The surface this binder covers, on the putative pre-16S rRNA nuclease from Bacteria, mixes greasy and charged ground. Helices offer Val130, Thr133, Leu136, Val149, Val150, Met153 and Tyr157, with Arg145 and Arg146 beside them. Next to them lie a strand running through Ser51 and Ala52, a loop holding Asp44 and Ile49, and, further along, Arg27 and His75.

Target sequence: MARKKKKKAPIDIPLHDLIAGLKPGERLMGLDLGTKTIGVAVSDTGRMIASAAETIQRKKFSLDAERMMVLCKEHNVGGFILGMPLNMDGSEGPRAQATRDFYLSLRDLWRERETDPIPVTFWDERLSTVAVTRTLLDADTSRARRDEVVDKMAASYILQGALDRARLAPDRGTEDNDGQPED

The binder is a minibinder of 66 residues: two helices joined by a short loop, both lying against the target.

Starting binder: NEKYELLIKAFEAIAKDVVERLKRIKDKIKRLGDGIDPKDLELQRATIKSSGELLEILLEEIEKNR

Modelled complex:
């Protein structure tokens, strides 16, 4: 009787599994999910360099998801790196739960459309670079252009952190590229 | 522990990121040459421009908190 309660599939996968499952030329997308915005970054095709791509001004989920799907097609995205705003003790607060709920809603939408969901790795935002950028996002000046720049740059820092971690593990000296056919 | 110190640290971190980004782009150009997807270069150009805008935002905030 005691074994029946662990029937949950993992929502996310480890970073190296995310990358290993990508097709040649597929990019990763980094996401910084806020209440009013979604910061969007994309990797290059070699998955070494993050670029800030867009800041989506959130309206409602269906419109936000539609914009994300357009961006995913435009950039040939095969995986998400989604920033996870954990509490300092590693537990999930309301923002972390909202982040999980957002991805689950995307996954449900893809399943409704009979499309394979894009897999995700959640990225711990307690690391210092993201924390510093969040301090800037808390700045008092709410000019739309400045917020747009800040949000998409934050997503790019999240994505770059994941790309850098992937180069270090497994640690066999996986050079920047494996050389030959990658772009 | 002041807001001013956090702003200076953020400025330094973004400046360091720009330097590292330029190194990554240089290394990629050296390895791939004409094989680079032009979209990747355009995204990097735009990202460098956005980094500059972010540094300007930070300088304005630093001046306000001097």
């Amino acid at each position: 009787m005691a074994r029946k309660k662990k029937k949950k599939a993992p929502i996310d996968i480890p970073l190296h599994d995310l990358i290993a499952g990508l097709k040649p030329g597929e990019r990763l997308m980094g996401l910084d999910l806020g209440t009013k915005t979604i910061g969007v970054a994309v990797s290059d095709t070699g998955r070494m360099i993050a670029s800030a791509a867009e800041t989506i001004q959130r309206k409602k989920f269906s419109l936000d998801a539609e914009r994300m799907m357009v961006l995913c097609k435009e950039h040939n995205v095969g995986g998400f790196i989604l920033g996870m705003p954990l509490n300092m003790d590693g537990s999930e607060g309301p923002r972390a739960q909202a982040t999980r709920d957002f991805y689950l809603s995307l996954r449900d939408l893809w399943r409704e459309r009979e499309t394979d969901p894009i897999p995700v790795t959640f990225w711990d935002e307690r690391l210092s670079t993201v924390a510093v950028t969040r301090t800037l996002l808390d700045a008092d000046t709410s000019r739309a252009r400045r917020d747009e720049v800040v949000d998409k740059m934050a997503a790019s820092y999240i994505l770059q952190g994941a790309l850098d971690r992937a180069r270090l593990a497994p640690d066999r000296g996986t050079e920047d590229n494996d050389g030959q056919p990658e772009d | 522990n002041e807001k001013y110190e956090l702003l200076i640290k953020a400025f330094e971190a973004i400046a360091k990121d720009v330097v590292e980004r330029l190194k990554r782009i240089k290394d990629k150009i050296k390895r791939l040459g004409d094989g680079i997807d032009p979209k990747d270069l355009e995204l990097q150009r735009a990202t460098i421009k956005s980094s500059g805008e972010l540094l300007e935002i930070l300088l304005e905030e630093i001046e306000k908190n001097r």

Structures and outcomes here are all computed from models and their interface scores; no experiment has tested them, and whether any of these designs really binds is unknown.

What happens when Lys28His/Leu43Tyr goes into the starting binder, with one swap on each helix? The double mutant is predicted to destabilize the complex, so the start remains the best design so far. Lys28 forms a salt bridge with the target's Asp44; His28 only rests against Asp44 and Ile49. Leu43 sits on the target's Val42 and His75, and Tyr43 keeps both, adding Ala53 and a hydrogen bond to His75. Nearby, the binder's Gln44 loses its hydrogen bonds to Ser51 and the backbone of Ala50. A weaker charge pairing at position 28 may contribute, but the two swaps cannot be separated.

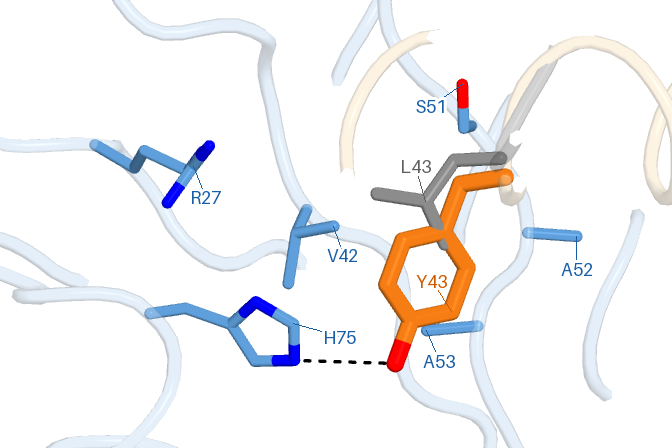
Leu43Tyr in close-up, with the old side chain gray, the new one orange and the target's residues blue, including Val42, Ala53 and His75. These views use one predicted model apiece and draw its polar contacts as dashes; the text counts only contacts that most of the models share.

Does Ala13Glu/Ser51Met change the outlook, adding a charge on the first helix and a longer, greasier side chain on the second? It is predicted to leave the stability of the complex about the same, and is not carried forward. Ala13 has no steady partner, and Glu13 merely grazes the target's Thr129. Ser51 hardly meets the target's Met153, whereas Met51 lies firmly against it. Other contacts come and go around the binder's Arg24, Lys39 and Gln44, so the extra greasy contact may simply be offset elsewhere.

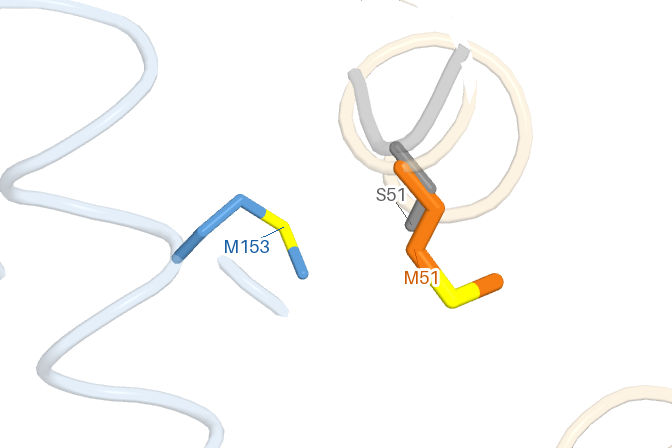
Ser51Met in close-up, beside the target's Met153.

Asp40 sits at the start of the second helix. What if it is shortened and stripped of its charge, as Asp40Ser? This mutant is predicted to destabilize the complex, and Asp40 stays. Asp40 forms a salt bridge with the target's Arg27 and hydrogen bonds with Thr45, both side chain and backbone, despite sitting near the like-charged Asp44. Ser40 keeps a hydrogen bond to Arg27 and touches Asp44, but the Thr45 bonds are gone. The likely reason is that an uncharged side chain cannot replace the salt bridge to Arg27.

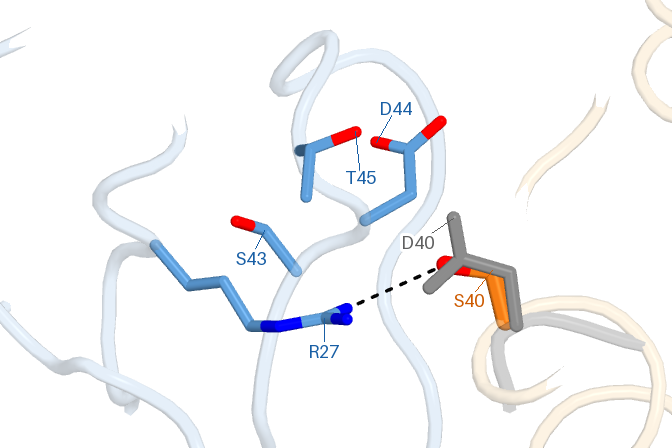
Asp40Ser in close-up, with the target's Arg27, Asp44 and Thr45.

How does the complex respond to Asp17His/Leu54Met, which puts a ring on the first helix and a flexible thioether on the second? The prediction is no real change, so neither swap is kept. His17 leans on the target's Tyr157 just as Asp17 does, and Met54 stays on Met153 just as Leu54 does. With the same partners at both positions, a flat result is unsurprising.

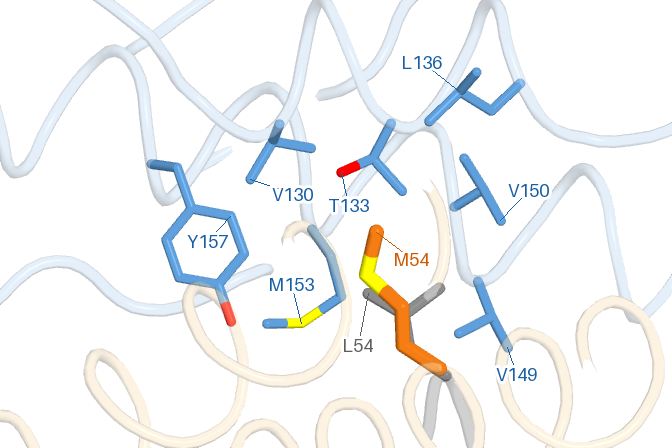
Leu54Met in close-up, among target residues including Val130, Thr133, Val150 and Met153.

Now Arg21Trp/Leu54Phe: can two aromatic side chains, one on each helix, do more? This double mutant is predicted to stabilize the complex, and it becomes the best design so far. Trp21 keeps the hydrogen bond that Arg21 makes to the backbone of the target's Ala50, and also covers Ile49. Phe54 reaches beyond Met153 to Val130, Thr133 and Val150. The binder's Lys3 also gains a salt bridge with Asp138 and contacts with Leu136, while Gln44 loses some of its own. Broader aromatic cover over a greasy patch is a plausible reason, though the swaps arrive together and neither can claim the gain.

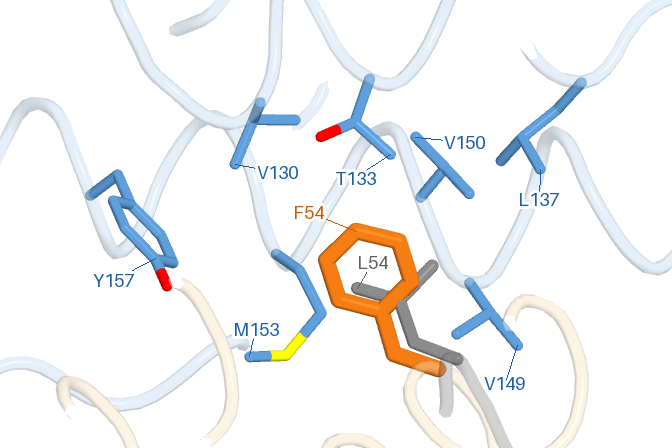
Leu54Phe in close-up, with the target's Val130, Thr133, Val150 and Met153 among the residues drawn.

Into this new background goes Lys3Val/Asp40Arg, removing one charge and reversing another. What follows? The mutant is predicted to destabilize the complex greatly, and it is set aside. Lys3 holds the target's Asp138 through a salt bridge and also meets Leu136; Val3 finds no steady partner. Asp40 pairs with Arg27, but Arg40 faces that residue with the same charge, turning instead to Asp44, Ser51 and a salt bridge with Asp183. Like charges meeting at Arg27 probably hurt, yet the loss of Lys3 may matter as much.

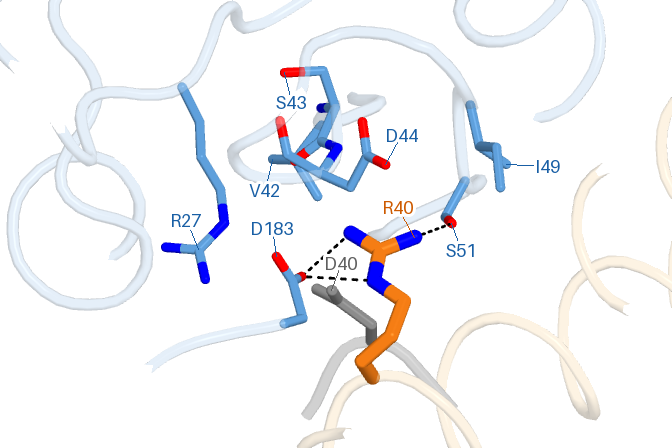
Asp40Arg in close-up, with the target's Arg27, Asp44, Ser51 and Asp183 among the residues drawn.

Would tyrosines serve better near the end of the second helix, as in Ile57Tyr/Lys64Tyr? No: the pair is predicted to destabilize the complex by a large margin, and Ile57 and Lys64 remain. Ile57 nestles against the target's Leu137, Arg146 and Val149; Tyr57 keeps the first two but trades Val149 for Val150. Lys64 sits near the like-charged Arg146, and Tyr64 touches nothing steadily. Far off on the first helix, the binder's Lys3 loses its contacts with Leu136 and Asp138. The bulkier ring at 57 may fit poorly, but the direct contacts alone do not account for so large a drop.

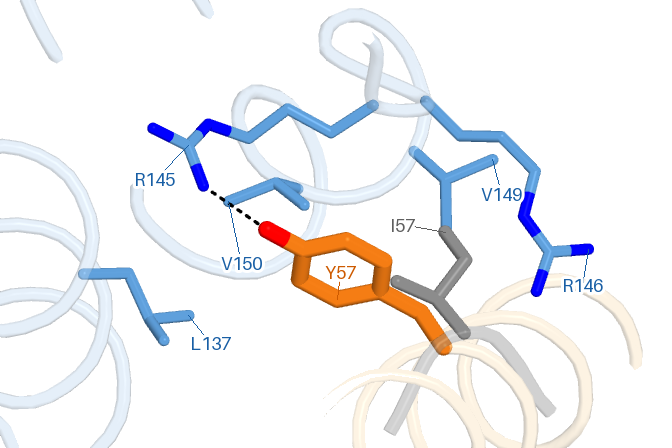
Ile57Tyr in close-up, around the target's Leu137, Arg146, Val149 and Val150.

Gln44, on the second helix, has only fleeting contact with the target's Asp44, Ile49 and Ser51. What does Gln44Tyr do? By itself, this swap is predicted to stabilize the complex, and it joins the best design so far. Tyr44 forms a hydrogen bond with Asp44 and settles against both Asp44 and Ile49. An aromatic side chain with a polar hydroxyl plausibly suits a spot where an acid and a greasy residue sit side by side.

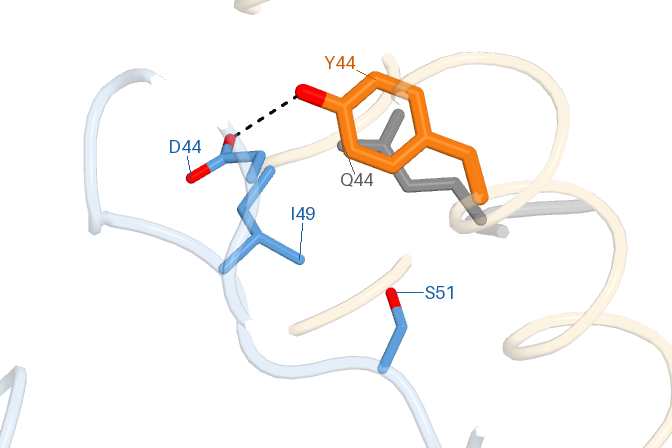
Gln44Tyr in close-up, with the target's Asp44, Ile49 and Ser51.

Since the target offers an acid there, would a positive charge do better still, as Tyr44Arg? The mutant is predicted to destabilize the complex greatly, and Tyr44 stays. Arg44 does make a salt bridge with the target's Asp44, but it gives up Ile49. The binder's Trp21 also shifts, leaving Met153, Ser156 and Tyr157 for Ile49 and the backbone of Ala50. One new charge pair apparently does not repay the lost aromatic contact.

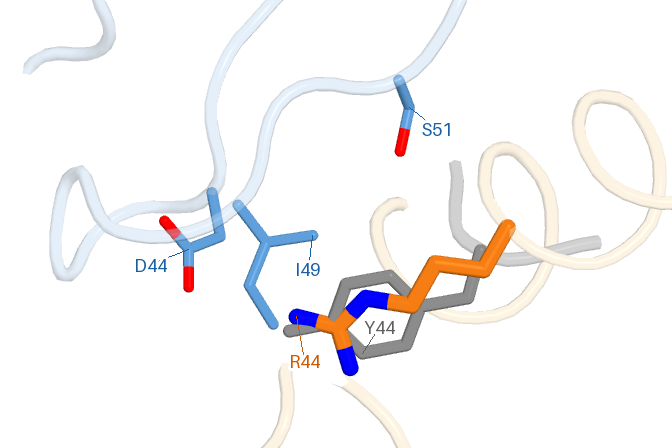
Tyr44Arg in close-up, with the target's Asp44, Ile49 and Ser51.

Two acids on the second helix face the target's arginines. What comes of Glu53Tyr/Glu61Asp? The double mutant is predicted to destabilize the complex and goes no further. Glu53 bridges to Arg145 and touches Val149; Tyr53 still lies on both but has no charge to offer. Asp61 keeps the salt bridge with Arg146 and the contact with Leu137, and even gains a hydrogen bond to the backbone of Asp138. On contacts alone position 61 seems little harmed, but the pair leaves the cause open.

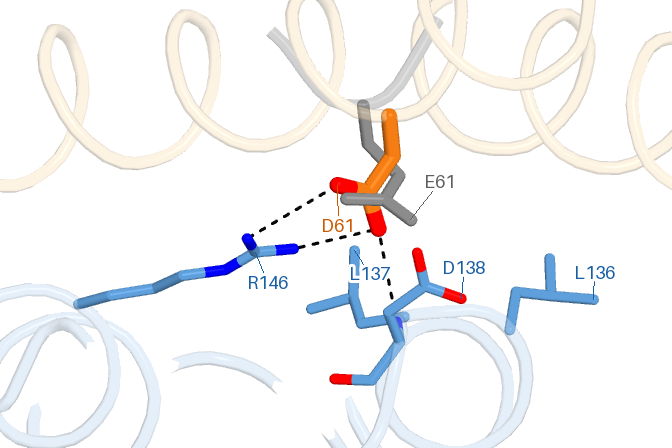
Glu61Asp in close-up, with the target's Leu137, Asp138 and Arg146 among the residues drawn.

Ala10 is a small residue on the first helix, resting on the target's Thr133. Does a longer, polar side chain help, as Ala10Gln? The swap is predicted to make no real difference, so Ala10 is retained. Gln10 forms hydrogen bonds with Thr133 and the backbone of Thr129, and also touches Val132. These additions look good on paper; perhaps the cost of burying a polar, flexible side chain cancels them.

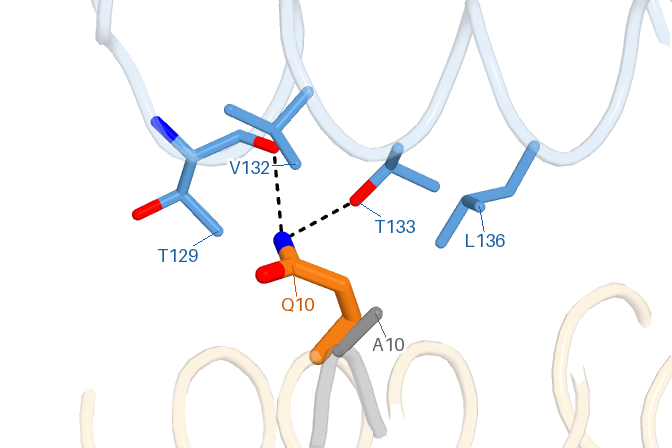
Ala10Gln in close-up, with the target's Thr129, Val132, Thr133 and Leu136.

What if two greasy positions on the first helix change together, as Leu7Ile/Ile25Gln? A large predicted destabilization of the complex follows, and both original residues stay. Leu7 rests on the target's Leu136, while Ile7 has no steady contact. Ile25 covers Ile49; Gln25 turns to Gln160 instead. The whole binder also shifts on the surface, so many contacts change at once. Losing greasy contact at both positions may well contribute, but their shares cannot be told apart.

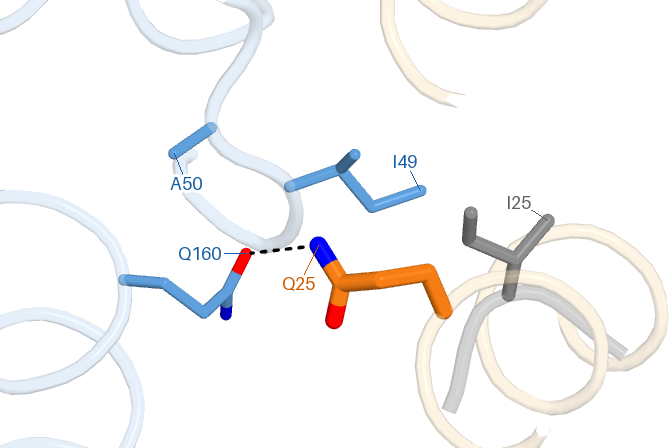
Ile25Gln in close-up, with the old binder laid onto the new pose and the target's Ile49, Ala50 and Gln160 drawn.

Consider Leu6Phe/Glu61Gln, a larger greasy side chain on the first helix and a neutralized acid on the second. How does it fare? It is predicted to destabilize the complex, so the best design so far is unchanged. Phe6 keeps the target's Leu136 and adds Val132. Gln61 still touches Leu137 but loses Glu61's salt bridge with Arg146. That missing charge pair is a reasonable suspect, though Phe6 also comes with the loss of the contact between the binder's Ala10 and Thr133.

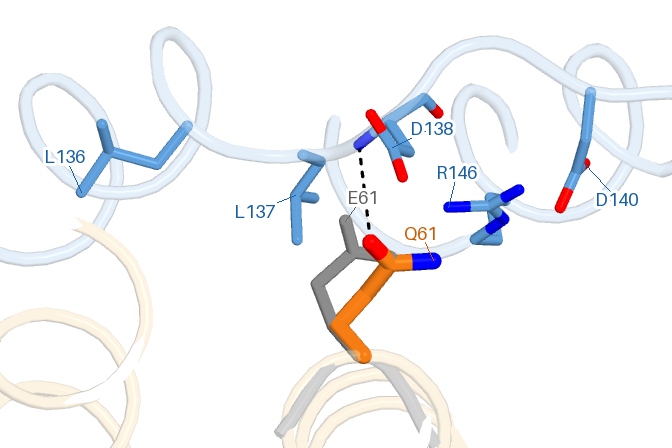
Glu61Gln in close-up, with the target's Leu137, Asp138 and Arg146 among the residues drawn.

Asp40 comes up again, this time losing its side chain altogether: what does Asp40Gly do? The mutant is predicted to destabilize the complex, and Asp40 is kept. Gly40 has no steady contact, so the salt bridge with the target's Arg27 and the hydrogen bonds to Thr45 all vanish. The binder's neighboring Tyr44 also lets go of Asp44. As with Ser40, the simplest reading is that nothing remains to answer the charge of Arg27.

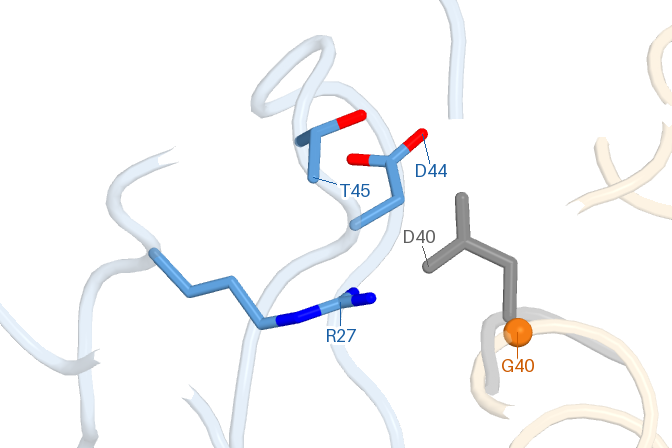
Asp40Gly in close-up, with the target's Arg27, Asp44 and Thr45.

Can the acid at 53 give way to a greasy residue if its neighbor changes too, as in Lys49Arg/Glu53Leu? The prediction shows about the same stability, and the best design so far stands. Lys49 sits near the like-charged Arg145 of the target, while Arg49 makes no steady contact. Leu53 gives up Glu53's salt bridge with Arg145 but keeps its hold on Val149. In this pairing, then, the salt bridge seems dispensable.

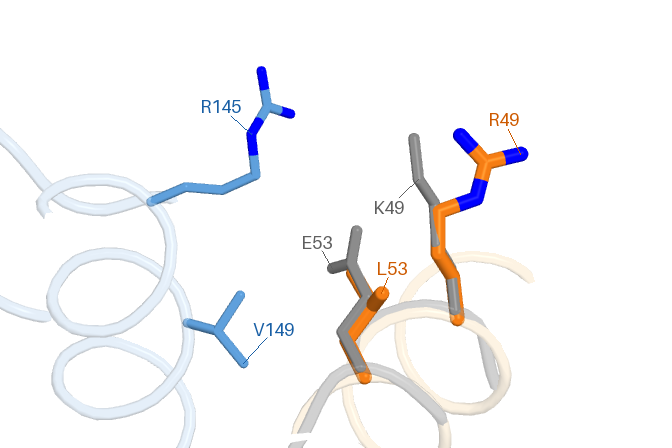
Lys49Arg and Glu53Leu in close-up, with the target's Arg145 and Val149.

Thr47 sits mid-helix, facing the strand, with a hydrogen bond to the target's Ser51. Does a longer polar side chain reach further, as Thr47Gln? This mutant is predicted to stabilize the complex, and it becomes the best design so far. Gln47 lies against Ser51 and forms hydrogen bonds with Ser156 and the backbone of Ala52. Greater length with polarity retained probably lets it serve strand and helix together.

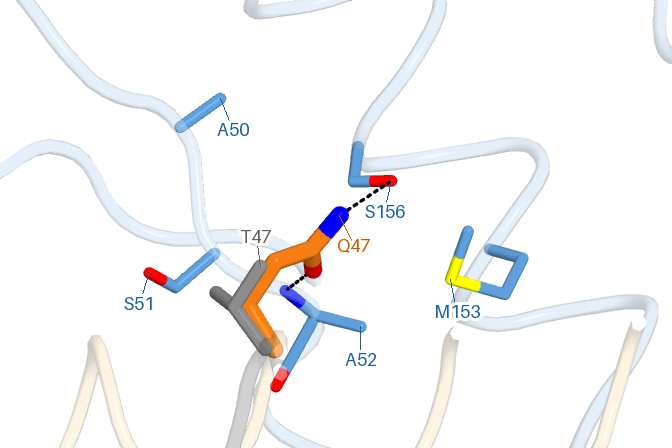
Thr47Gln in close-up, with the target's Ser51, Ala52 and Ser156 among the residues drawn.

What do two lysines on the second helix contribute, if Lys39Gln/Lys64Leu removes both charges? Stability is predicted to stay about the same, and the lysines remain. Gln39 keeps the hydrogen bond to the backbone of the target's Glu74 and adds one to His75, along with contact with Arg27. Leu64 loses Lys64's salt bridge with Asp140 but also escapes the like charge of Arg146. Gains and losses may roughly balance.

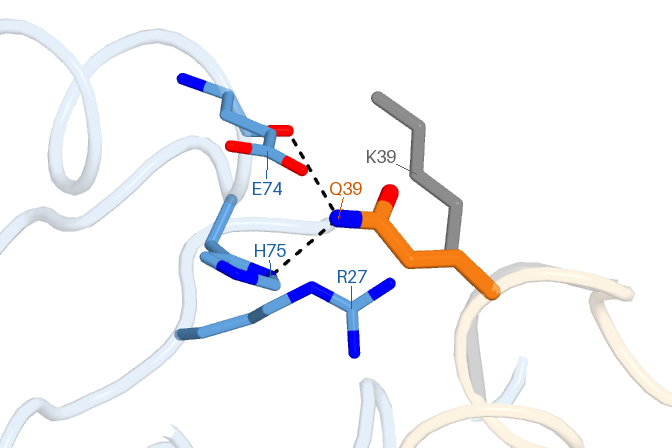
Lys39Gln in close-up, with the target's Arg27, Glu74 and His75.

The overall best is therefore the Thr47Gln mutant, which carries Arg21Trp, Gln44Tyr, Thr47Gln and Leu54Phe together. It is predicted to be far more stable in complex than the start.

Best binder: NEKYELLIKAFEAIAKDVVEWLKRIKDKIKRLGDGIDPKDLELYRAQIKSSGEFLEILLEEIEKNR

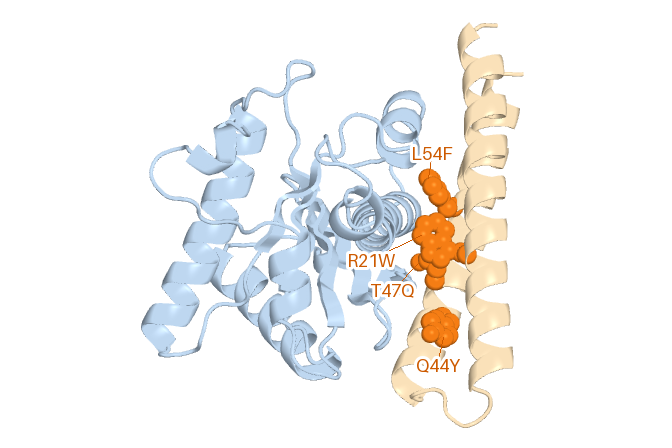
The whole final complex, target pale blue and binder pale orange, with the side chains that differ from the start shown as orange spheres.

What, then, does this target want from a binder? The predictions favor an acid at position 40, where Asp40 answers Arg27: serine and glycine each cost stability alone, and arginine fares badly alongside another swap. At 44 they favor tyrosine, which meets both Asp44 and Ile49; glutamine does less, and arginine's salt bridge is no substitute. At 47 a long, polar glutamine beats threonine by reaching Ser51, Ala52 and Ser156.

Other lessons are less certain because swaps came in pairs. Aromatic residues at 21 and 54 look favorable together over the patch from Val130 to Tyr157, while methionine at 54 brings no gain in its own pairing. Greasy residues at 7, 25 and 57 seem worth keeping against Leu136, Ile49 and the Leu137 to Val149 region, as does Lys3 near Asp138. An acid at 61 suits Arg146, though its neutral version was tried only with another change. Positions 10, 39, 53 and 64 look more tolerant, although tyrosine at 53 belongs to a losing pair. Above all, the predictions advise against placing a positive charge opposite Arg27, and against trading a broad greasy contact for a single polar one.